Biochemist: The target is an epimerase from Bacteroidota, with this sequence: MAKYCVFGGAGFIGQHVVNKLRVQGHEVIIVGNSRRNDAQHYDWSSLDYIDLKRILKGVEGVINLAYSSTPKTSFDDPIADIRDNLPFAINFFEWMGQFPISRIVMVSTGGAIYGNTNENPTSELAETNPISPYGITKLAVEKYAHMYFKHKGLPVISVRPGNAYGIGQTPFSGQGFIATATYSILENKAISIFGKEGTIRDYIHVEDVAEGIIAALYAGKPGEVYNIGTGIGTSNKTILDYLFKMALGDGFMLPEVYYKELRPFDVLENVLDTTKLTNHSGWRPKIDLSDGVQEYWNHAMAKVSNSSLNKVQWEC

The starting design is a 64-residue minibinder: NDEEREIARLRKIARRLLTEYFRRRKRRGFNVSAENLRRMFEFLEDFTPEQLRAVIASLERRLR

Predicted complex (target, then binder):
């Protein structure tokens, strides 16, 4: 039994990480935007050094999933993306250096950090040419993590997950095509695809992402960077075909689809090579996309189970 | 066999009701896609009787 602290542990990916650590018999402290004031949950915006000493006492490892923006929202306010995320990340590294923590996992991005690249699947050795403020700031955080590793011996490991999807993902948030398309169908809202068949992404189930983060925590090499993906690229159109077949089979009619020009922050194709994490830890993704999308559809449909609103709103 | 005949019958009904649904929406000024109708027909080819009955029930409610 060990003690872990998860920054952003109440968020989408964080919930799955926290649950997996607890099922393994570990104690987990959550730091996030929670308004709960108990021994298991802390609001990071109000933390001081005395709080950190109490929270981190006896903590073996820390996972930082905390981040306030997405690729889309970072274009709306690039200054807020920097202001809200980069100083916090630097303070986080300074704080971690003051405690005898064995392992630190810093969660970056595999979807936004590489930019448009000809290397497919993209390895961790590829150039990082981000084309969004979000990707640029995430890269800056990785560079600070490396600096603290080199100069202070901070045992930080950076991970670059692909396009996570699954239970707990918020639709209409500026990312998460599967979540947004699912709820567009349930609410009879038109769906936009940017590009001819949309973009191609490495969609990875959030349970596999959480296991990959934990694998990096347990077996990752300090100072290293690891992709967490499937190595399989899937277009927005293919995702819609899965969802449309599921929706029609459950008696939902299909909304209109509009094809639009690519947005300035859209990477055309991003598929991750995850051999490094596999070789270092034995981790591999286990959940097939069709099964994971079916799971998400079933969950979303059940969540709106009294949603005769959607069925009533469909005009003949 | 009897199962194959039942599937074929349900598929015919589902196609007819889908066509009526799209025609009704078009007459009411909604932007409807022939591609979506064709896609729905293609999905029906792989549906079970249970799925076909769900589609039919849903369309009957919408067309009342």
């Amino acid at each position: 039994m060990a003690k872990y602290c998860v920054f952003g542990g109440a968020g989408f990916i964080g919930q799955h990480v926290v649950n997996k650590l607890r099922v393994q018999g570990h104690e987990v402290i959550i730091v996030g935007n929670s308004r709960r004031n108990d021994a298991q949950h802390y609001d990071w915006s109000s933390l001081d050094y005395i709080d950190l000493k109490r929270i981190l006492k006896g903590v073996e490892g820390v996972i930082n999933l905390a981040y306030s923006s997405t690729p889309k929202t970072s274009f709306d306010d690039p200054i807020a993306d920097i202001r809200d995320n980069l100083p916090f990340a630097i303070n986080f590294f300074e704080w971690m250096g003051q405690f005898p923590i064995s392992r630190i996992v810093m969660v970056s991005t595999g979807g936004a950090i590489y930019g448009n690249t000809n290397e497919n699947p993209t390895s961790e050795l590829a150039e990082t040419n981000p084309i969004s403020p979000y990707g640029i700031t995430k890269l800056a955080v990785e560079k600070y993590a490396h600096m603290y590793f080199k100069h202070k011996g901070l045992p930080v490991i950076s991970v670059r997950p692909g396009n996570a999807y699954g239970i707990g993902q918020t639709p209409f948030s500026g990312q998460g095509f599967i979540a947004t398309a699912t709820y567009s169908i349930l609410e009879n809202k038109a769906i936009s695809i940017f590009g001819k068949e949309g973009t191609i992404r490495d969609y990875i189930h959030v349970e596999d992402v959480a296991e990959g983060i934990i694998a990096a925590l347990y077996a990752g090499k300090p100072g290293e960077v690891y992709n967490i993906g499937t190595g399989i690229g899937t277009s927005n159109k293919t995702i819609l075909d899965y969802l449309f077949k599921m929706a029609l089979g459950d008696g939902f009619m299909l909304p209109e689809v509009y094809y639009k020009e690519l947005r300035p922050f859209d990477v055309l194709e991003n598929v991750l090579d995850t051999t490094k994490l596999t070789n270092h830890s034995g981790w591999r993704p286990k959940i097939d996309l069709s099964d994971g999308v079916q799971e998400y559809w079933n969950h979303a449909m059940a969540k709106v189970s009294n949603s005769s609103l959607n069925k009533v709103q469909w005009e003949c | 066999n009897d199962e194959e005949r039942e599937i074929a019958r349900l598929r015919k009904i589902a196609r007819r009701l889908l066509t009526e649904y799209f025609r009704r929406r078009k007459r009411r000024g909604f932007n409807v896609s022939a591609e979506n109708l064709r896609r729905m027909f293609e999905f029906l080819e792989d549906f079970t009787p249970e799925q076909l009955r769900a589609v039919i029930a849903s369309l009957e409610r919408r067309l009342r």

Where do they meet?

Structural biologist: The binder's three helices cover a target helix carrying Asp241, Phe244, Lys245 and Leu248, the following loop around Met253, and the C-terminal tail ending at Cys316. The structures are computed, and every effect on binding is a prediction model's judgment of the interface, not a measurement.

Biochemist: Let's call the best design at each stage the baseline. What does F43R do, in the binder's second helix?

Structural biologist: It is predicted to impair binding severely. Phe43 lies against the target's Asp241, Phe244, Lys245 and Leu248, and with arginine the binder cannot be placed reliably. Arginine could in principle pair with Asp241, but it probably suits the nonpolar neighbors and positive Lys245 poorly.

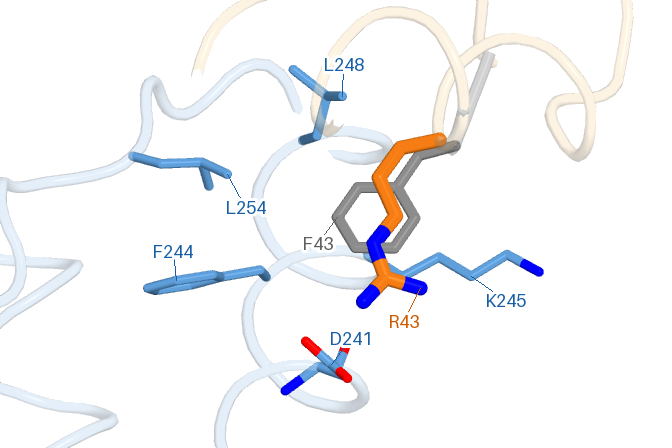
F43R laid onto the earlier design's pose near target Asp241, Phe244, Lys245 and Leu248, with the old side chain gray, the new one orange and target residues blue. These views use one predicted model apiece and draw its polar contacts as dashes; the text goes by what most predictions agree on, which may be fewer bonds.

Biochemist: And M40E, a turn earlier?

Structural biologist: The modelled interface deteriorates sharply. Met40 nestles among the target's Leu248, Met253 and Leu254, while the glutamate variant has no dependable bound arrangement. Burying a carboxylate against those hydrophobic side chains would likely strip away its water without supplying a partner.

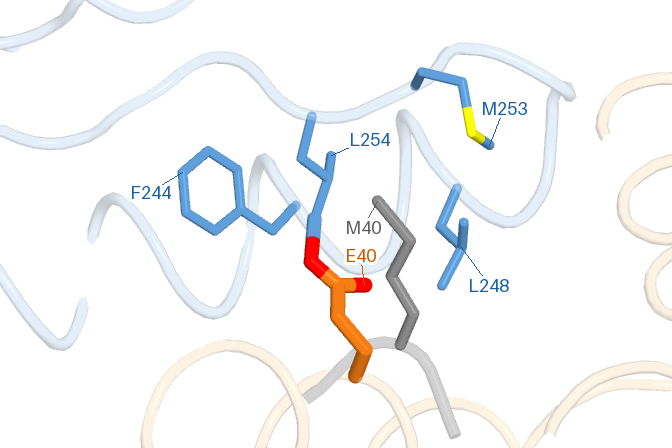
M40E beside target Leu248, Met253 and Leu254.

Biochemist: What about A54N, in the third helix?

Structural biologist: That is a large predicted gain, and it becomes the baseline. Alanine only grazes the target's Gly249 and Gly251. Asparagine reaches the end of the target helix, hydrogen bonding to the Gly249 backbone and resting against Asp250. Helix ends expose backbone groups, which plausibly suits an amide. Elsewhere, binder Glu35 gains a hydrogen bond to target Tyr259, while binder Ser33 loses its backbone bond to Glu256.

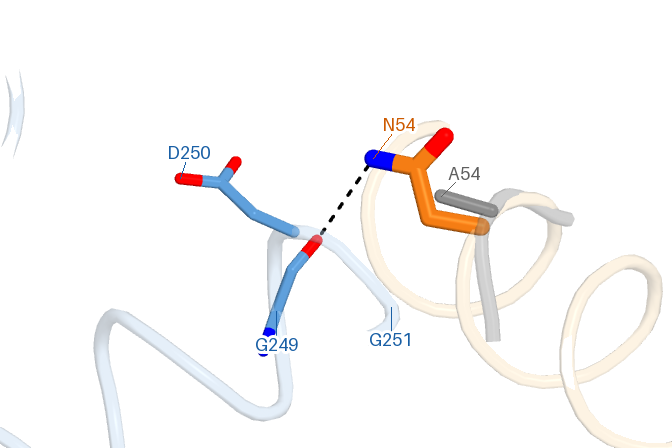
A54N with target Gly249, Asp250 and Gly251.

Biochemist: How does Y21H fare, in the first helix?

Structural biologist: The modelled interaction gets much weaker. Tyr21 spans the target's Met253 and Cys316, whereas histidine touches only Met253, and binder Glu35 loses its bond to Tyr259. A smaller, more polar ring may cover this sulfur-containing patch less well.

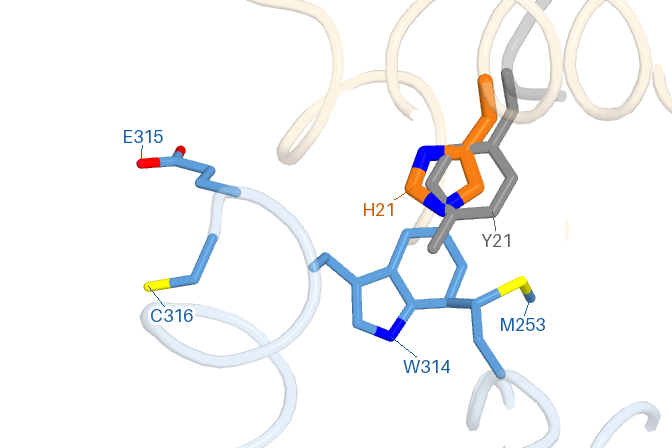
Y21H near target Met253 and Cys316.

Biochemist: And L63R, near the binder's C-terminus?

Structural biologist: Predicted binding is about the same, so the baseline keeps leucine. Leu63 merely brushes target Cys316, and arginine finds no lasting partner. There seems to be little at stake at this edge.

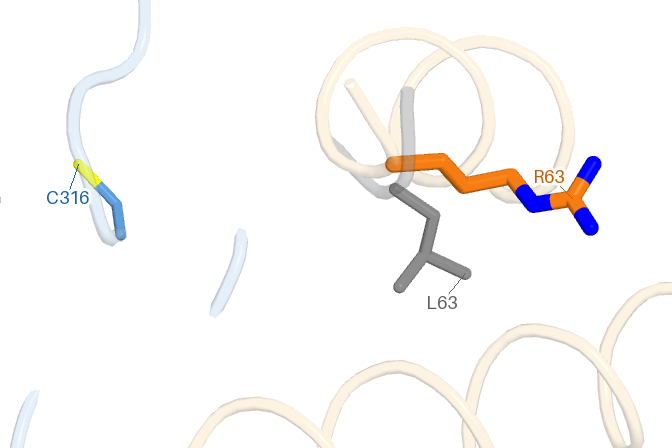
L63R and target Cys316.

Biochemist: What does F43R do now that the binder has Asn54?

Structural biologist: Again it is a large predicted loss. Where phenylalanine sits against the target helix, arginine leaves the complex without a trustworthy structure. Asn54 apparently cannot compensate for losing the ring.

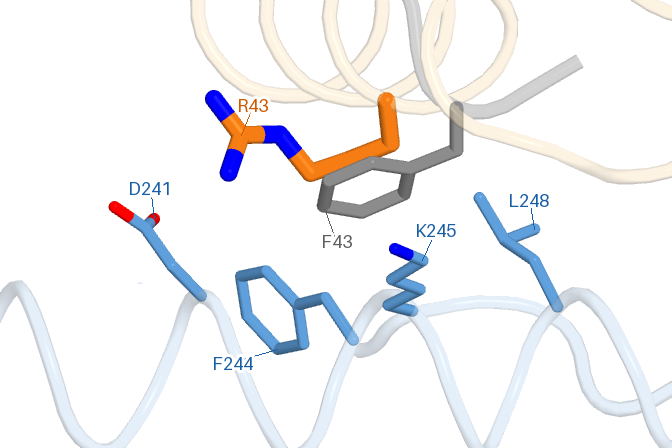
F43R with target Asp241, Phe244, Lys245 and Leu248.

Biochemist: And F43Y at the same position?

Structural biologist: The modelled interface improves, and Tyr43 joins Asn54 in the baseline. The ring still lies against the target's Phe244, Lys245 and Leu248 and now meets Leu254, while the residue hydrogen bonds to Asp241. Tyrosine seems to serve both the nonpolar surface and the acid at its rim.

Other contacts shift too. Binder Asn31 and Ser33 gain hydrogen bonds to target Tyr258 and Glu256, respectively. Binder Arg39 gives up its salt bridge to Asp241, and binder Glu35 and Asn36 lose their bonds to Tyr259 and the Pro255 backbone.

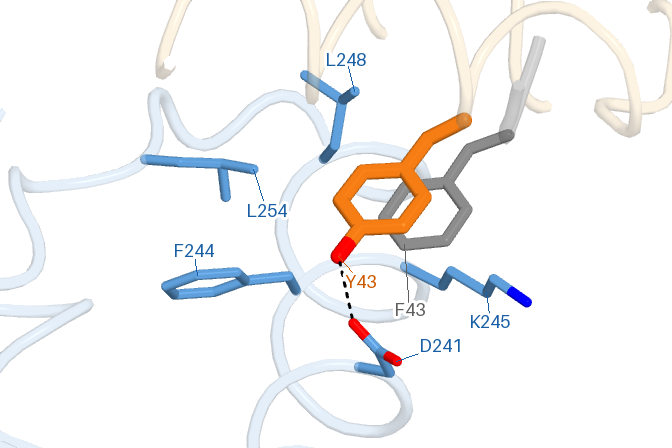
F43Y among target Asp241, Phe244, Lys245, Leu248 and Leu254.

Biochemist: What happens with S58A, in the third helix?

Structural biologist: It is predicted to weaken binding. Ser58 touches target Gly251 and hydrogen bonds to its backbone. Alanine stays in contact but has no hydroxyl to make the bond, which probably accounts for the loss.

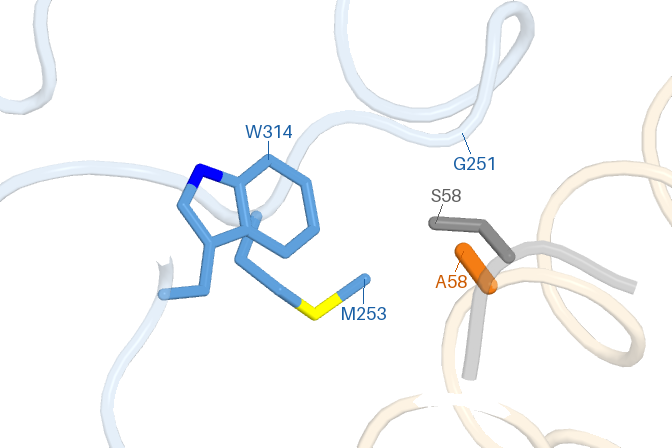
S58A near target Gly251, Met253 and Trp314.

Biochemist: M40I swaps one hydrophobic side chain for another. What is the result?

Structural biologist: A large predicted loss. Isoleucine retains the target's Leu248 and Leu254 but no longer reaches Met253. Binder Ser33 and Asn36 also lose hydrogen bonds to the target loop, although Arg39 regains its salt bridge. I infer that methionine's length and flexibility matter, and that a shorter, beta-branched chain fits poorly.

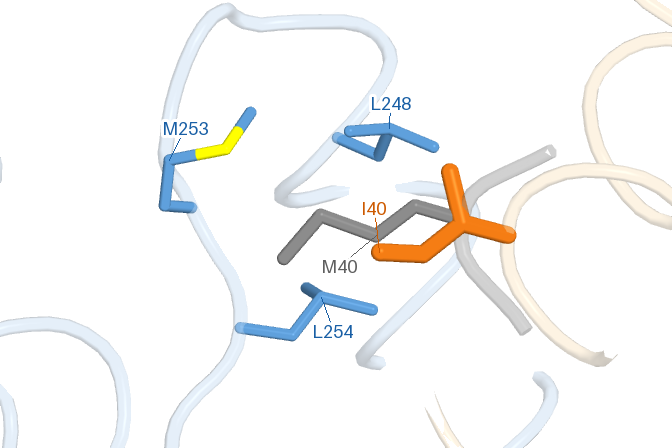
M40I against target Leu248, Met253 and Leu254.

Biochemist: And Y21W?

Structural biologist: The modelled interaction is essentially unchanged, and tyrosine stays. Tryptophan keeps target Met253 but lets go of Cys316, and binder Met40 slips off Met253. Histidine also loses Cys316 and fares far worse, so ring size may matter more than that contact.

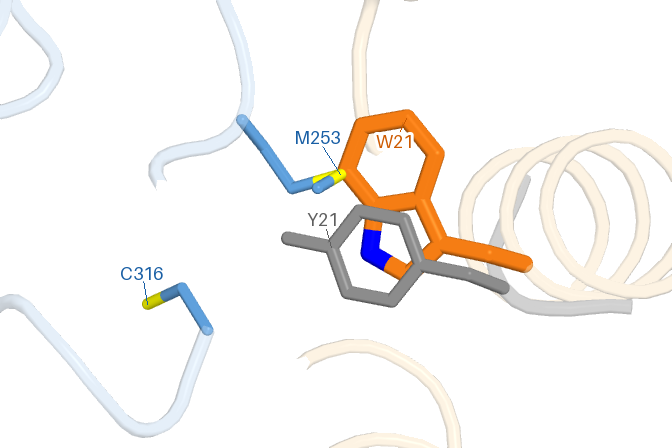
Y21W beside target Met253 and Cys316.

Biochemist: What about R62I, late in the third helix?

Structural biologist: There is no appreciable predicted change, so arginine remains. Arg62 leans on the target's Met253 and Cys316 and hydrogen bonds to the Gln313 backbone. Isoleucine meets Trp314 instead, while binder Arg24 and Arg25 pick up Cys316. The target's tail seems to accept either arrangement.

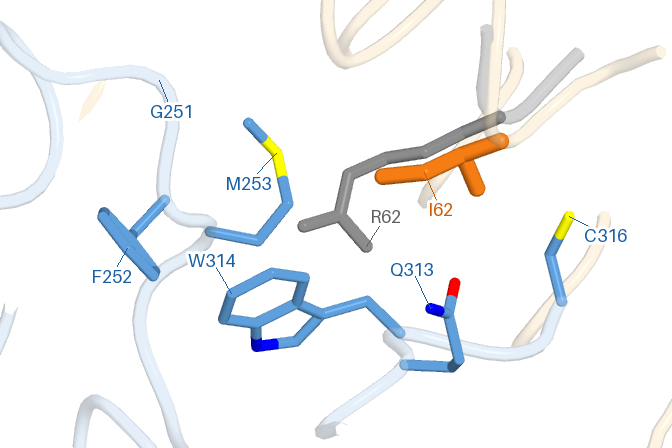
R62I with target Met253, Gln313, Trp314 and Cys316.

Biochemist: How does Y21I compare with the baseline?

Structural biologist: The modelled interface deteriorates greatly. Isoleucine touches target Met253 and Cys316 just as tyrosine does, so those contacts don't explain it. Among other shifts, binder Tyr43 loses Leu248 and binder Gln51 loses Gly249, suggesting that removing the ring alters how the binder sits.

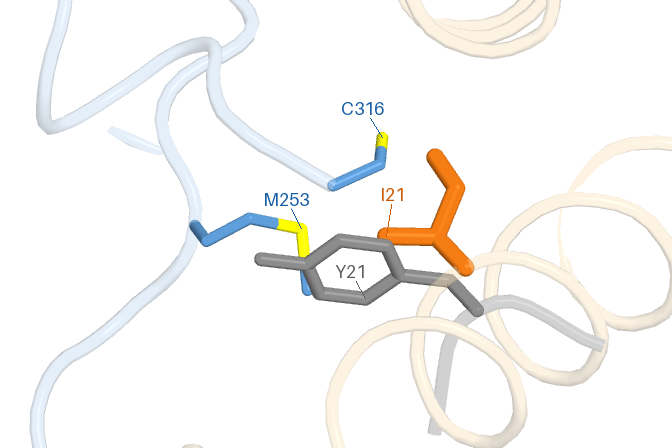
Y21I next to target Met253 and Cys316.

Biochemist: And Y21E?

Structural biologist: It is predicted to weaken binding markedly. Glutamate keeps only target Met253, binder Leu59 and Arg62 come away from that residue, and binder Asn54 loses its bond to Gly249. A charge probably suits this patch poorly, and the substitutions here together point to a need for a large aromatic ring.

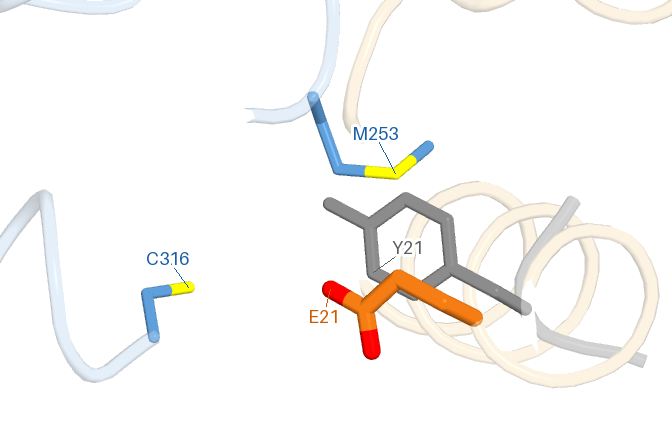
Y21E with target Met253 and Cys316.

Biochemist: What does F47K do, in the loop between the binder's second and third helices?

Structural biologist: The modelled interaction gets far weaker. Phe47 covers the target's Lys245, Leu248 and Gly249, and with lysine no convincing complex emerges. Losing a broad nonpolar face and putting a positive charge near Lys245 could both contribute.

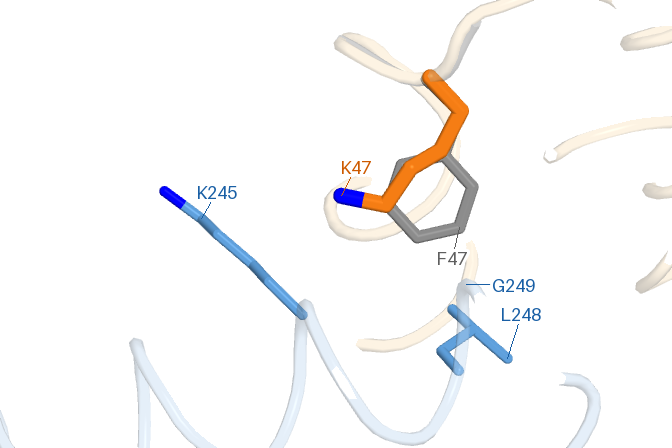
F47K laid onto the earlier design's pose, near target Lys245, Leu248 and Gly249.

Biochemist: And R25Y, in the first helix?

Structural biologist: That is predicted to impair binding. Arg25 only skims the target's Asn188, Glu315 and Cys316, and tyrosine makes no persistent contact. Such faint contacts don't explain the loss, though longer-range attraction to Glu315 might play a part.

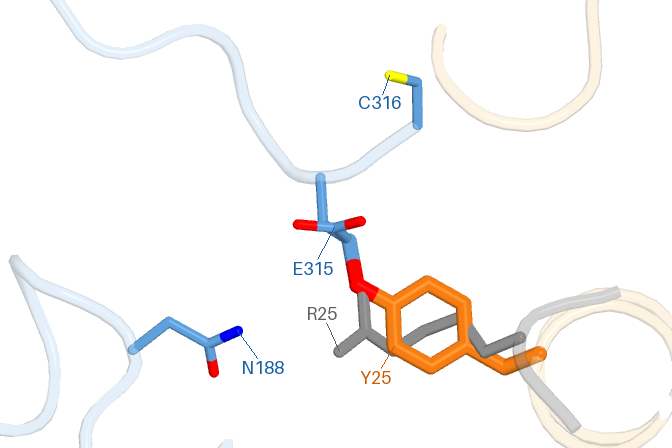
R25Y near target Asn188, Glu315 and Cys316.

Biochemist: What about F47E, with the opposite charge to lysine?

Structural biologist: The predicted loss is large. Glutamate hardly reaches the target's Lys245, Leu248 and Gly249, where phenylalanine sits snugly, and binder Met40 and Tyr43 both lose Leu248. Since either charge fares badly, the missing hydrophobic ring is the likelier cause.

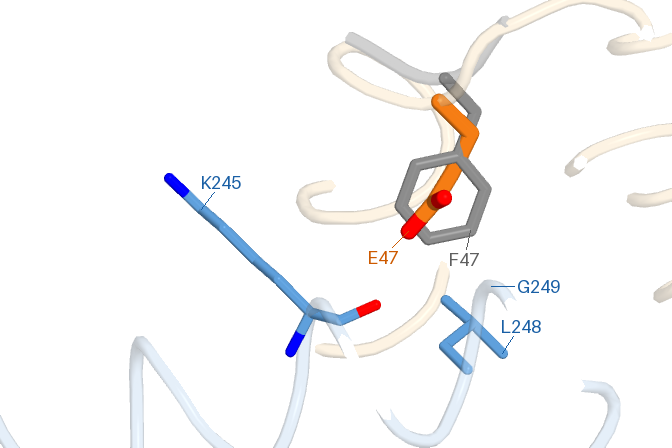
F47E beside target Lys245, Leu248 and Gly249.

Biochemist: And D2A, at the binder's N-terminal end?

Structural biologist: Predicted binding holds steady, and the edit is not kept. Neither aspartate nor alanine has a stable contact with the target, consistent with a position outside the interface.

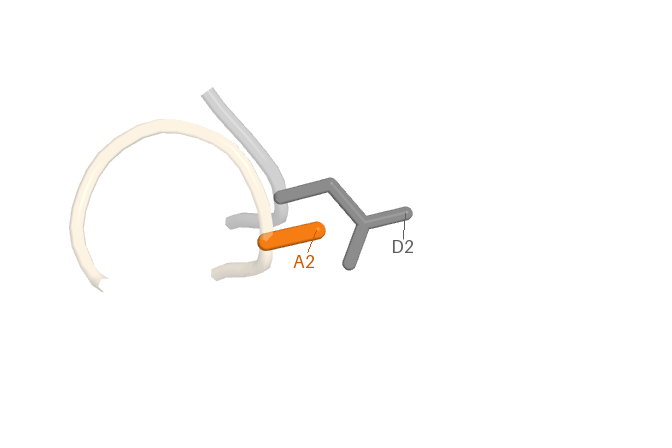
D2A, with no target residue close enough to be drawn.

Biochemist: Which design comes out best overall?

Structural biologist: The one carrying A54N and F43Y, with a confidently modelled interface and a large predicted gain over the start: NDEEREIARLRKIARRLLTEYFRRRKRRGFNVSAENLRRMFEYLEDFTPEQLRNVIASLERRLR

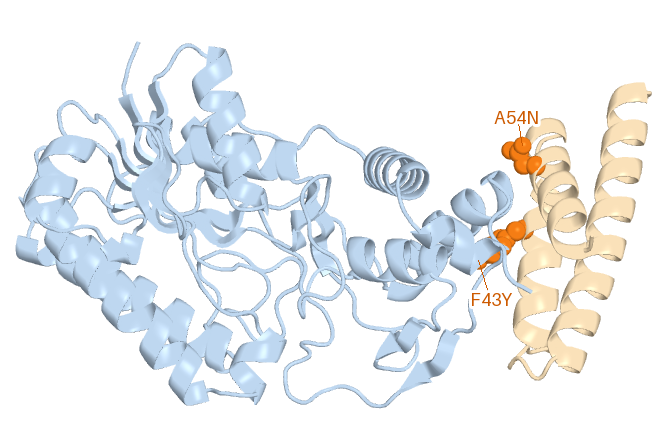
The whole final complex, target pale blue and binder pale orange, with the side chains changed by A54N and F43Y as orange spheres.

Biochemist: So what does this target want from a binder?

Structural biologist: The predictions favor a closely fitted hydrophobic center over the target's Leu248, Met253 and Leu254. On the binder, that means flexible methionine at 40, phenylalanine at 47, a large aromatic such as tyrosine or tryptophan at 21, and a ring at 43, preferably tyrosine, which can also bond to target Asp241. Alongside, they favor small polar side chains that bond to the target's backbone: Asn54 to Gly249 and Ser58 to Gly251.

Binder positions 2, 62 and 63 tolerate the edits tried, while 25 does better with arginine than tyrosine. The predictions argue against charges at 21, 40, 43 or 47, even with an opposite charge nearby, against histidine at 21, and against isoleucine at 21 or 40, where being hydrophobic appears insufficient without a matching shape.